# Nanobody replacements against an Actinomycetes monooxygenase

The target was an Actinomycetes protein of the antibiotic biosynthesis monooxygenase subfamily, possibly a single domain of it.

Target sequence: MAVWEIVRITVPEGEQEDFETVVRRYLPALQEEKGCLDLKLLRATDAEGALLLCVAWESKEYHTEVFTKTETFAEFAGVMAPYFVSPPEAFHAEVVINGLDSTR

Starting nanobody binder (both chains numbered sequentially): EVQLVESGGGLVQPGGSLTLSCAASGFTFSDYYMAWYRQAPGKKRELVAYIFNEVIINYMKSVKGRFTISRDNAKNSVYLQMNSLRAEDTAVYYCAAIRPYSLGPYWGQGTLVTVSS

This is the structural model for those sequences.
């Protein structure tokens, strides 16, 4: 069952679009990660500078034991780090209700 | 208490060499990616090189072949050997420690490298 990593990130005022560009640059590498099933970057519309990075992993262990030991992780984490105003809040979650048709 | 202390910066002529050192304490050193970043005046802090072990290691394109990152887990230290220095390498260089999936890096205070005739 897929596990979602949820990361709340705050970037400096005026740097959201630059940060989004950085994340977009690494999407091809993440696409090649066999255990990375999906990625969403959500921009908060009513909290200045806040974003949510949401990544679906095939398992929690793939994320925490396999992915974190790859060059993709090191480069991705390394380019994001200068943007953080404060340490991101992160946790893992699973979907317990999938109640609506997502084909639209 | 986490501490990262850089040293080895200074003034050097183009084509010259410097070795930067970073002494770390307050965390399990071998669990962390160690990295060097740099920040030139008016520019954003950028990743220069990172190392986890002898396999997981890389460099930004402009320094590849000139700079070498290394670490000594027994001494809780990370190093940056900078050769063939250029004026564009002038910056404050920062040591960073990154724990996997925590995303919150620890930063040193920086050491200035000036490459100038």
């Amino acid at each position: 069952m897929a596990v979602w990593e949820i990361v709340r990130i705050t970037v400096p005022e005026g740097e959201q679009e630059d940060f989004e560009t950085v994340v977009r640059r690494y999407l091809p590498a993440l696409q090649e990660e066999k255990g990375c099933l999906d990625l969403k970057l959500l921009r908060a519309t009513d909290a200045e500078g806040a974003l949510l990075l949401c990544v679906a992993w095939e398992s929690k262990e793939y994320h925490t034991e396999v992915f974190t030991k790859t060059e993709t992780f090191a480069e991705f984490a390394g380019v994001m780090a200068p943007y953080f105003v404060s340490p991101p809040e992160a946790f893992h979650a699973e979907v317990v209700i999938n109640g609506l048709d997502s084909t639209r | 208490e986490v501490q990262l202390v850089e040293s080895g910066g200074g003034l050097v002529q183009p084509g010259g060499s410097l070795t930067l050192s970073c002494a770390a304490s307050g965390f399990t050193f071998s669990d962390y990616y160690m990295a060097w970043y740099r920040q030139a005046p008016g520019k954003k802090r950028e990743l220069v090189a990172y190392i986890f072990n002898e396999v997981i290691i890389n460099y930004m394109k402009s320094v590849k072949g000139r700079f070498t990152i290394s670490r000594d887990n027994a001494k809780n230290s990370v190093y940056l050997q900078m050769n063939s220095l250029r004026a564009e390498d002038t910056a404050v260089y920062y040591c960073a420690a990154i724990r996997p999936y925590s995303l919150g890096p620890y930063w040193g205070q920086g050491t200035l490298v000036t490459v100038s005739s």

All structures and binding outcomes described here came from computational prediction, and none was measured.

1. The first mutant was I56L, in CDR2, where the isoleucine had rested against target K69. Predicted binding was much stronger, and this became the working design. The leucine kept that contact and also reached target T70, which suggested that its shape suited this patch better. The gain came even though binder Y50 and N58 lost their hydrogen bonds to target E75 and binder Y101 left target H63.

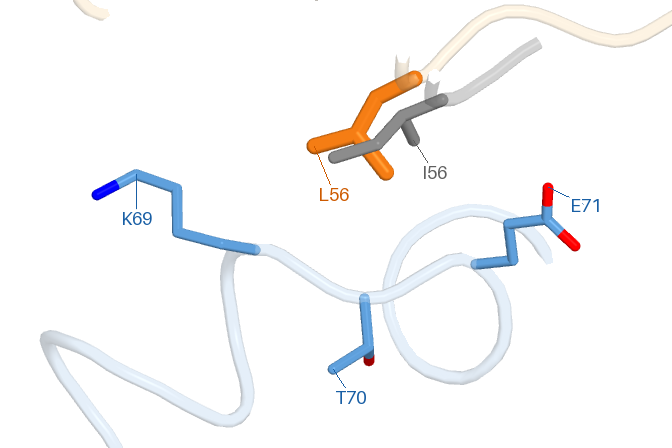
Binder replacement I56L, with the old side chain in gray, the new one in orange, and target K69, T70 and E71 in blue. Here and below, any dashes link polar atoms that lie close in one sampled model; the text goes by what most predictions agree on, which may be fewer bonds.

2. Y50V replaced a CDR2 tyrosine that lay against A74 and E75 on a target helix. Computed binding went down sharply, so Y50 was kept. The mutant could not be placed reliably on the target, leaving no contacts to compare. Valine was probably too short to cover the surface that the ring had covered.

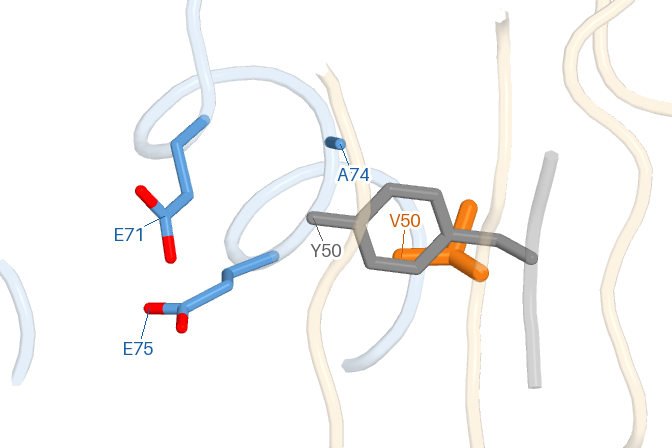
Binder replacement Y50V beside target E71, A74 and E75.

3. Y33I/G104F changed CDR1 and CDR3 together. Binder Y33 had hydrogen-bonded to the backbone of target T68 and touched target F73 and A74, while binder G104 grazed target P87 and P88. The pair was predicted to impair binding and was dropped. The isoleucine kept the nonpolar contacts without the hydrogen bond, the phenylalanine met target F84, S86, P87 and P88, and binder L56 reached target E71. The lost bond may have outweighed the added packing, although the two replacements were not separated.

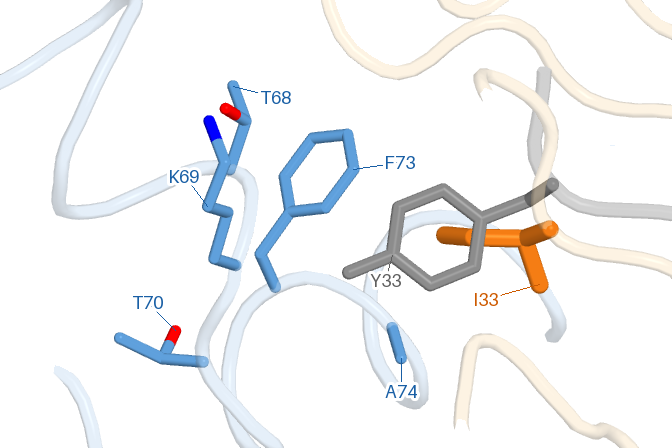
Binder replacement Y33I with target T68, K69, T70, F73 and A74.

4. P100R/G104L altered two CDR3 residues: a proline that sat against target T68 and F73, and the glycine near target P87 and P88. Predicted binding was much weaker, and neither replacement was carried forward. The arginine hydrogen-bonded to target T68 and the backbone of target T64, but lay near the positive charge of target K69. The leucine touched target P87, and binder F52 lost its contact with target K69. Charge repulsion or lost packing may have mattered in this combination, but neither replacement could be blamed alone.

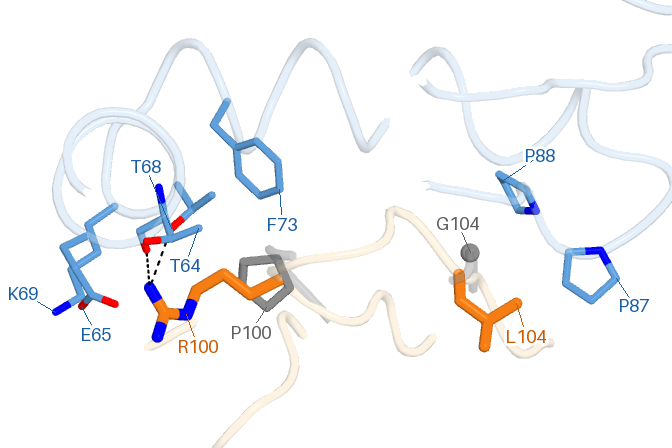
Binder replacements P100R/G104L with target T64, T68, K69, F73, P87 and P88.

5. L56E put an acid in place of the leucine that contacted target K69 and T70. It was predicted to be strongly deleterious, and the leucine stayed. No dependable model of the complex emerged. A glutamate might have been expected to pair with the lysine, but the result suggested that this site favored nonpolar packing.

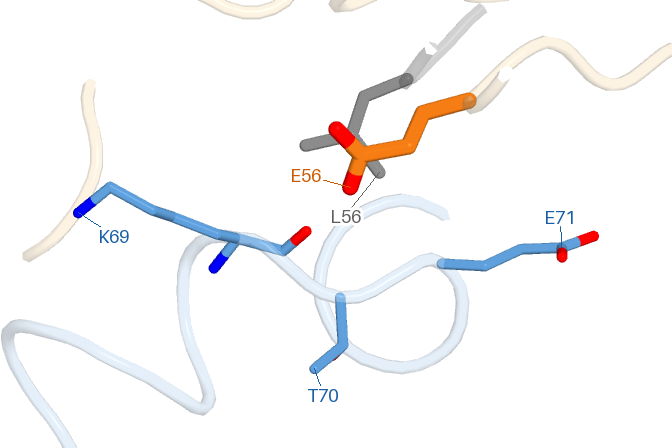
Binder replacement L56E near target K69, T70 and E71.

6. In V55G/R99H/G104I, the CDR2 valine and CDR3 arginine had made no consistent target contact, and the glycine had only brushed target P87 and P88. Computed binding went up, and all three replacements entered the working design. The isoleucine settled against target P87, the histidine lightly touched target F73, and binder G55 stayed off the interface. Binder L56 also gained target E71. Nonpolar packing on the proline ring was a plausible contributor, though the credit could not be divided.

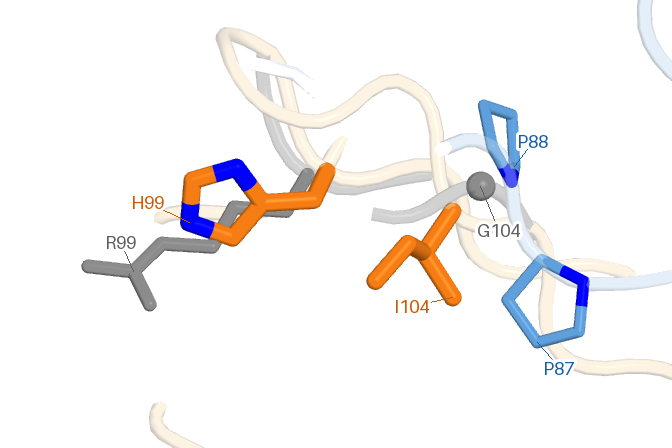
Binder replacements R99H/G104I, shown with target P87 and P88.

7. Next came L56A/P100D/S102Y. The leucine had covered target K69, T70 and E71, the proline had met target T68 and F73, and the CDR3 serine had skimmed target P88 and A90. Predicted binding was weaker, and the mutant was set aside. The alanine made no lasting contact, the aspartate kept only target T68, and the tyrosine leaned on target A90. Binder Y33 shifted its hydrogen bonding from the backbone of target T68 to that of target A74 and G78. Lost packing at binder positions 56 and 100 was a likely cost.

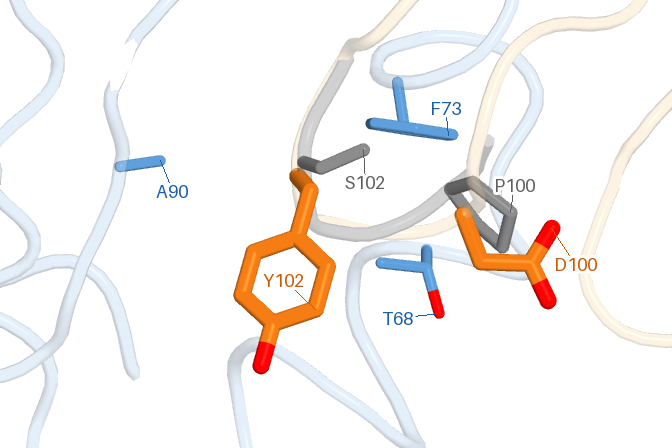
Binder replacements P100D/S102Y with target T68, F73 and A90.

8. L56F/L103F/P105T changed three nonpolar contacts. Binder L56 had touched target K69, T70 and E71; in CDR3, L103 had touched target F73, A77 and F84, and P105 target A81 and F84. The combination was predicted to impair binding severely and was not kept. Binder F103 added target V7 and M80, but binder F56 lost target E71, binder T105 lost target F84, and binder I104 came off target P87. The larger rings may have displaced neighboring contacts.

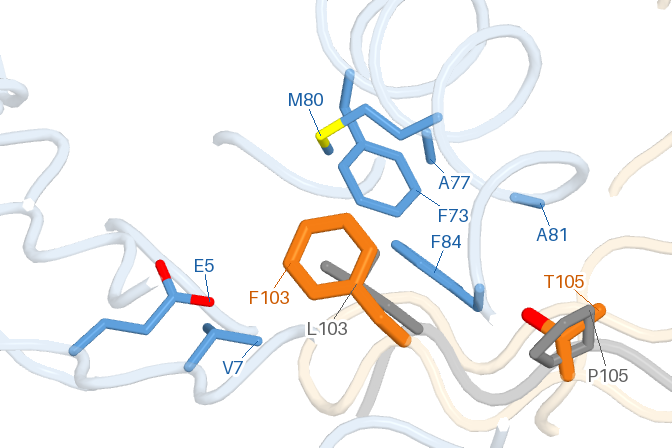
Binder replacements L103F/P105T among target V7, F73, A77, M80, A81 and F84.

9. Y33F/P100L/P105T removed the hydroxyl that bonded to the backbone of target T68, along with two prolines, the first on target T68 and F73 and the second on target A81 and F84. Computed binding went down, leaving the working design unchanged. The phenylalanine touched target F73, A74 and A77, the leucine preserved the first proline's contacts, and the threonine kept only target A81. The salt bridge between binder K44 and target E15 also disappeared. Fewer polar links and a more flexible CDR3 were both possible causes.

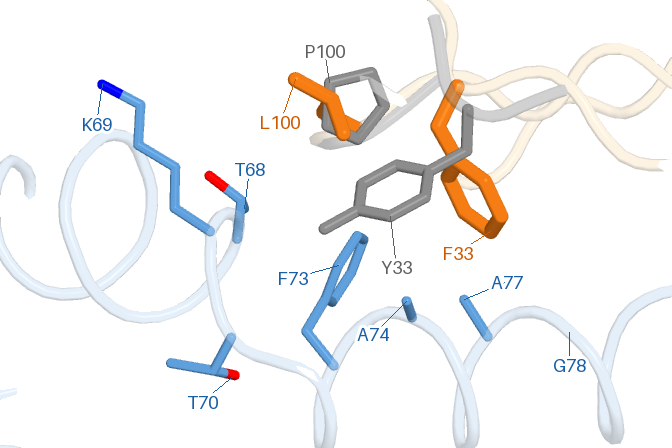
Binder replacements Y33F/P100L with target T68, F73, A74, A77 and their neighbors.

10. N53D/L56S/I104L involved a CDR2 asparagine with no regular target contact, the leucine on target K69, T70 and E71, and the isoleucine on target P87. This mutant was predicted to be deleterious and was discarded. The aspartate found no partner, binder L104 still met target P87, and the serine only grazed target K69. Lost packing at binder position 56 seemed the likeliest reason, though it was not isolated.

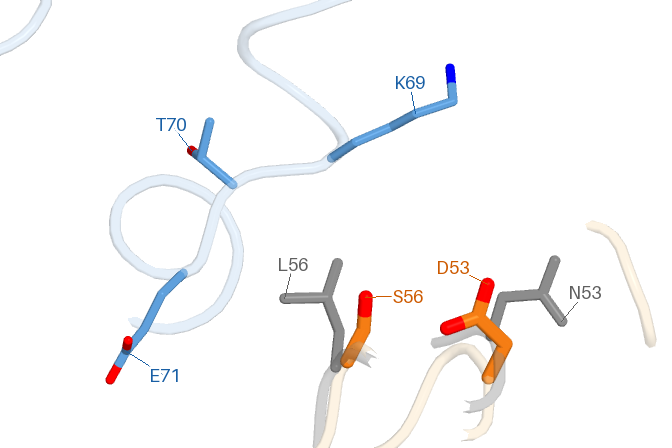
Binder replacements N53D/L56S near target K69, T70 and E71.

11. Y50R exchanged the tyrosine on target A74 and E75 for a positively charged side chain. Predicted binding was far weaker, so the tyrosine remained. No reliable binding arrangement was found, and contacts could not explain the result. The nearby target acids apparently did not compensate for losing the ring.

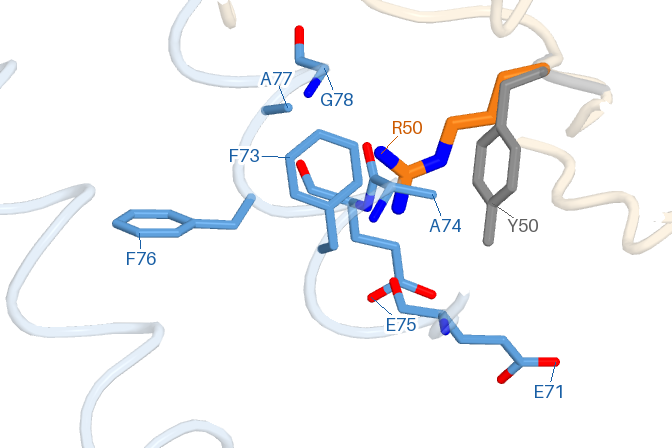
Binder replacement Y50R, overlaid on the earlier design's pose, with target E71 and F73 through G78.

12. Y33F was tried alone. The tyrosine had packed against target T68, F73 and A74 and donated a hydrogen bond to the backbone of the first. The replacement was predicted to impair binding and was not adopted. The phenylalanine retained target F73 and A74 but lost target T68 entirely. Since only the hydroxyl had been removed, a polar link to this part of the target appeared useful in this background.

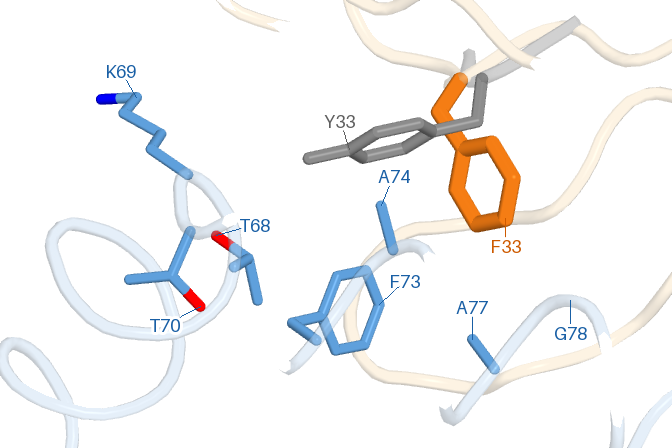
Binder replacement Y33F with target T68, F73, A74 and surrounding residues.

13. F52L shortened a CDR2 side chain that lay against target K69. Predicted binding was stronger, and the replacement joined the working design. The leucine held the same contact, while the hydrogen bond from binder Y33 moved from the backbone of target T68 to that of target A74. The smaller side chain may have let the neighboring loops settle more comfortably, but its own contacts did not explain the gain.

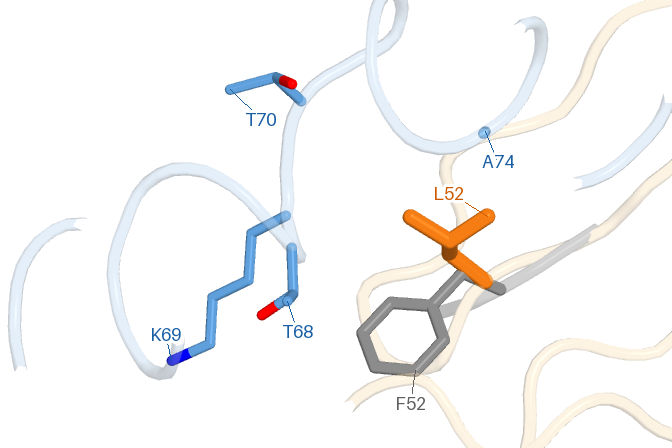
Binder replacement F52L beside target T68, K69, T70 and A74.

14. L56W/I98L replaced the leucine now on target T70 and E71 and a CDR3 isoleucine in light contact with target A77, G78 and A81. Computed binding went down steeply, and both replacements were dropped. The binder shifted on the target, with the tryptophan touching only target K69 and binder L98 making no stable contact. Binder Y33 and Y37 switched their hydrogen bonds to the backbones of target T64 and A77, respectively. The bulky indole may not have fitted the earlier arrangement.

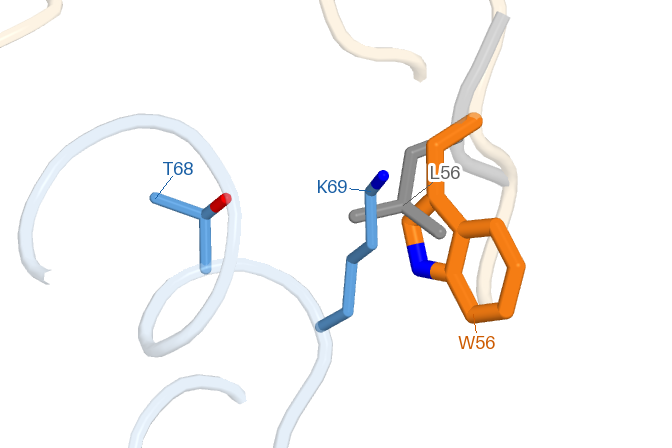
Binder replacement L56W, with the old binder overlaid on the new pose, near target T68 and K69.

15. E54D shortened a CDR2 acid that had no persistent contact with the target. It was predicted to be highly deleterious, and E54 was retained. The complex could not be modelled with confidence, so contacts offered no explanation. An effect on the shape of the loop was one possibility.

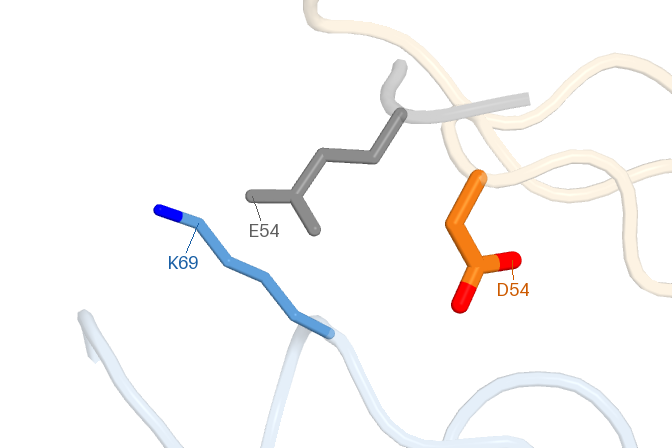
Binder replacement E54D, shown with target K69.

16. In Y33L/P100R, the tyrosine had touched target F73, A74 and G78 and bonded to the backbone of target A74, while the proline had touched target T68 and F73. The pair was predicted to be beneficial and was carried forward. The leucine touched only target A74. The arginine hydrogen-bonded to target T68 and the backbone of target T64 and lay along target T68, K69 and F73, despite the lysine's like charge. Its bonds may have made the tyrosine hydroxyl dispensable. Given mutant 4, any benefit from the arginine seemed to depend on the surrounding residues.

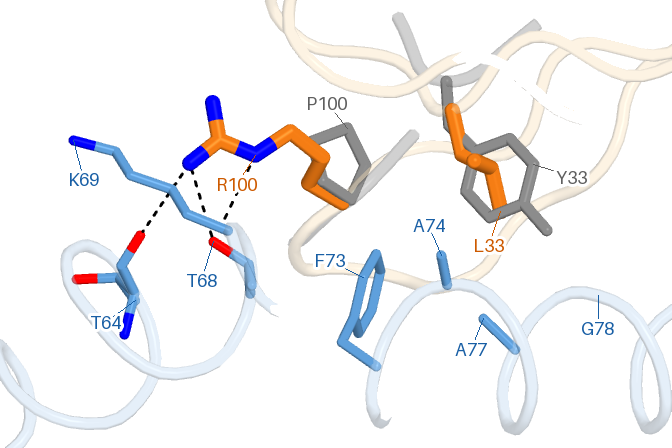
Binder replacements Y33L/P100R with target T64, T68, K69, F73 and A74.

17. N58Y replaced a CDR2 asparagine that now hydrogen-bonded to target E71 and E75. Predicted binding was much weaker, and the asparagine stayed. The new tyrosine made no sustained contact, and binder Y50 lost the hydrogen bond to target E75 that it had regained. The small amide probably supported a polar network that the large ring could not join.

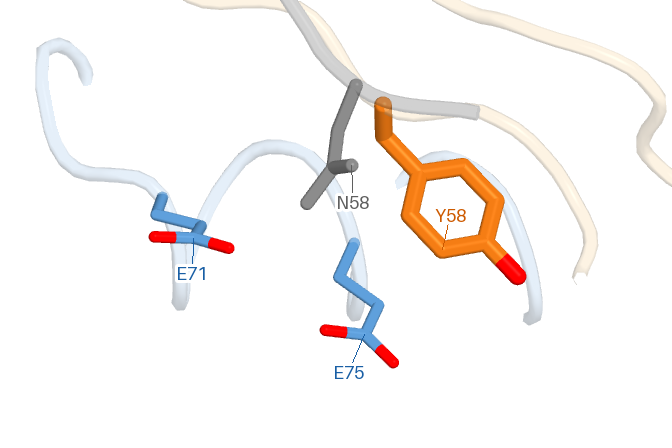
Binder replacement N58Y near target E71 and E75.

18. Y50R was tried in the updated working design, where the tyrosine rested on target A74 and E75 and hydrogen-bonded to the latter. Computed binding went down, and Y50 was again kept. This time the arginine formed salt bridges with target E71 and E75 and still touched target A74. Such exposed ion pairs were apparently worth less than a rigid ring with a hydroxyl.

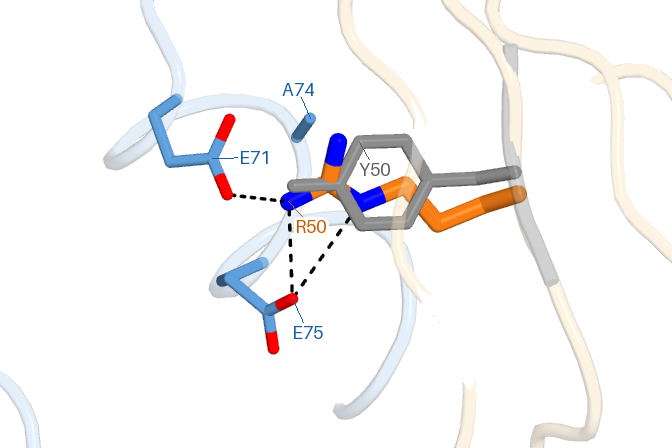
Binder replacement Y50R with target E71, A74 and E75.

19. R100K/I104K replaced the arginine bonded to target T64 and T68 and the isoleucine on target P87. The pair was predicted to impair binding and was rejected. Binder K100 touched target T68 and F73 but made neither hydrogen bond, while binder K104 still reached target P87. Binder L103 gained target F84, and binder Y50 lost its bond to target E75. Losing arginine's multiple hydrogen-bond donors was a plausible cause, although the new charge at position 104 could also have contributed.

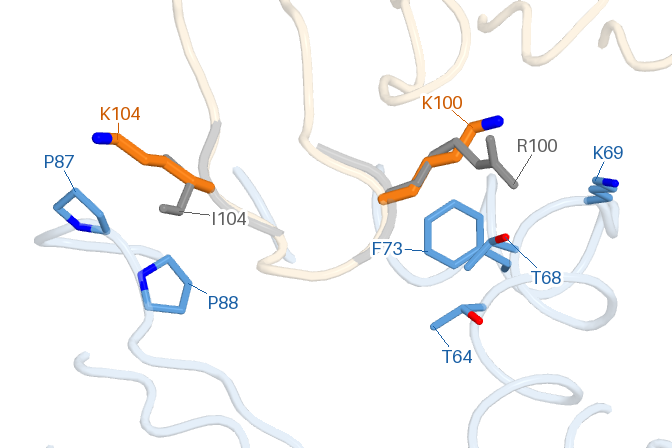
Binder replacements R100K/I104K with target T64, T68, K69, F73, P87 and P88.

The best design overall was mutant 16, which carried Y33L/F52L/V55G/I56L/R99H/P100R/G104I. Its predicted binding was much stronger than that of the starting nanobody, and its interface was modelled with confidence.

Final sequence: EVQLVESGGGLVQPGGSLTLSCAASGFTFSDYLMAWYRQAPGKKRELVAYILNEGLINYMKSVKGRFTISRDNAKNSVYLQMNSLRAEDTAVYYCAAIHRYSLIPYWGQGTLVTVSS

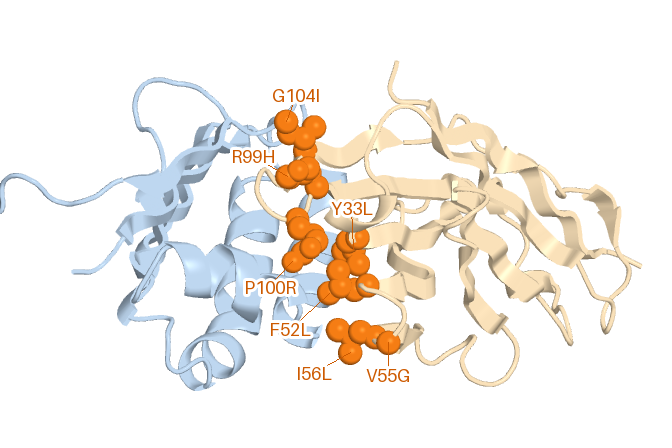
The whole final complex, with the target in pale blue, the binder in pale orange, and side chains that differ from the start as orange spheres.

Overall, the predictions favored medium-sized nonpolar side chains along the largely helical target surface from T64 to F84, supported by a few polar anchors. In CDR2, they favored leucine at 52 against target K69 and F73, leucine at 56 against target T70 and E71, tyrosine at 50 on target A74 and E75, and asparagine at 58 bonded to target E71 and E75. Binder R100, bonded to target T64 and T68, was favored when introduced with L33 in the later background. Binder I104, which arrived with G55 and H99, covered target P87, while binder I98, Y101, L103 and P105 met target A81, T64, F73 and F84, respectively. The framework contacts were never varied: binder Y37, L47 and W107 lay around target G78, A81 and P82, and binder K44 paired with target E15 and D18.

The predictions disfavored valine or arginine at binder position 50, aspartate at 54, glutamate at 56, tyrosine at 58, and removal of the Y33 hydroxyl alone. Combinations with small or aromatic residues at 56, threonine at 105, or lysines at 100 and 104 also fared worse. Extra bulk and complementary charge did not reliably improve predicted binding, which tended to favor well-fitted aliphatic side chains beside a few hydrogen bonds.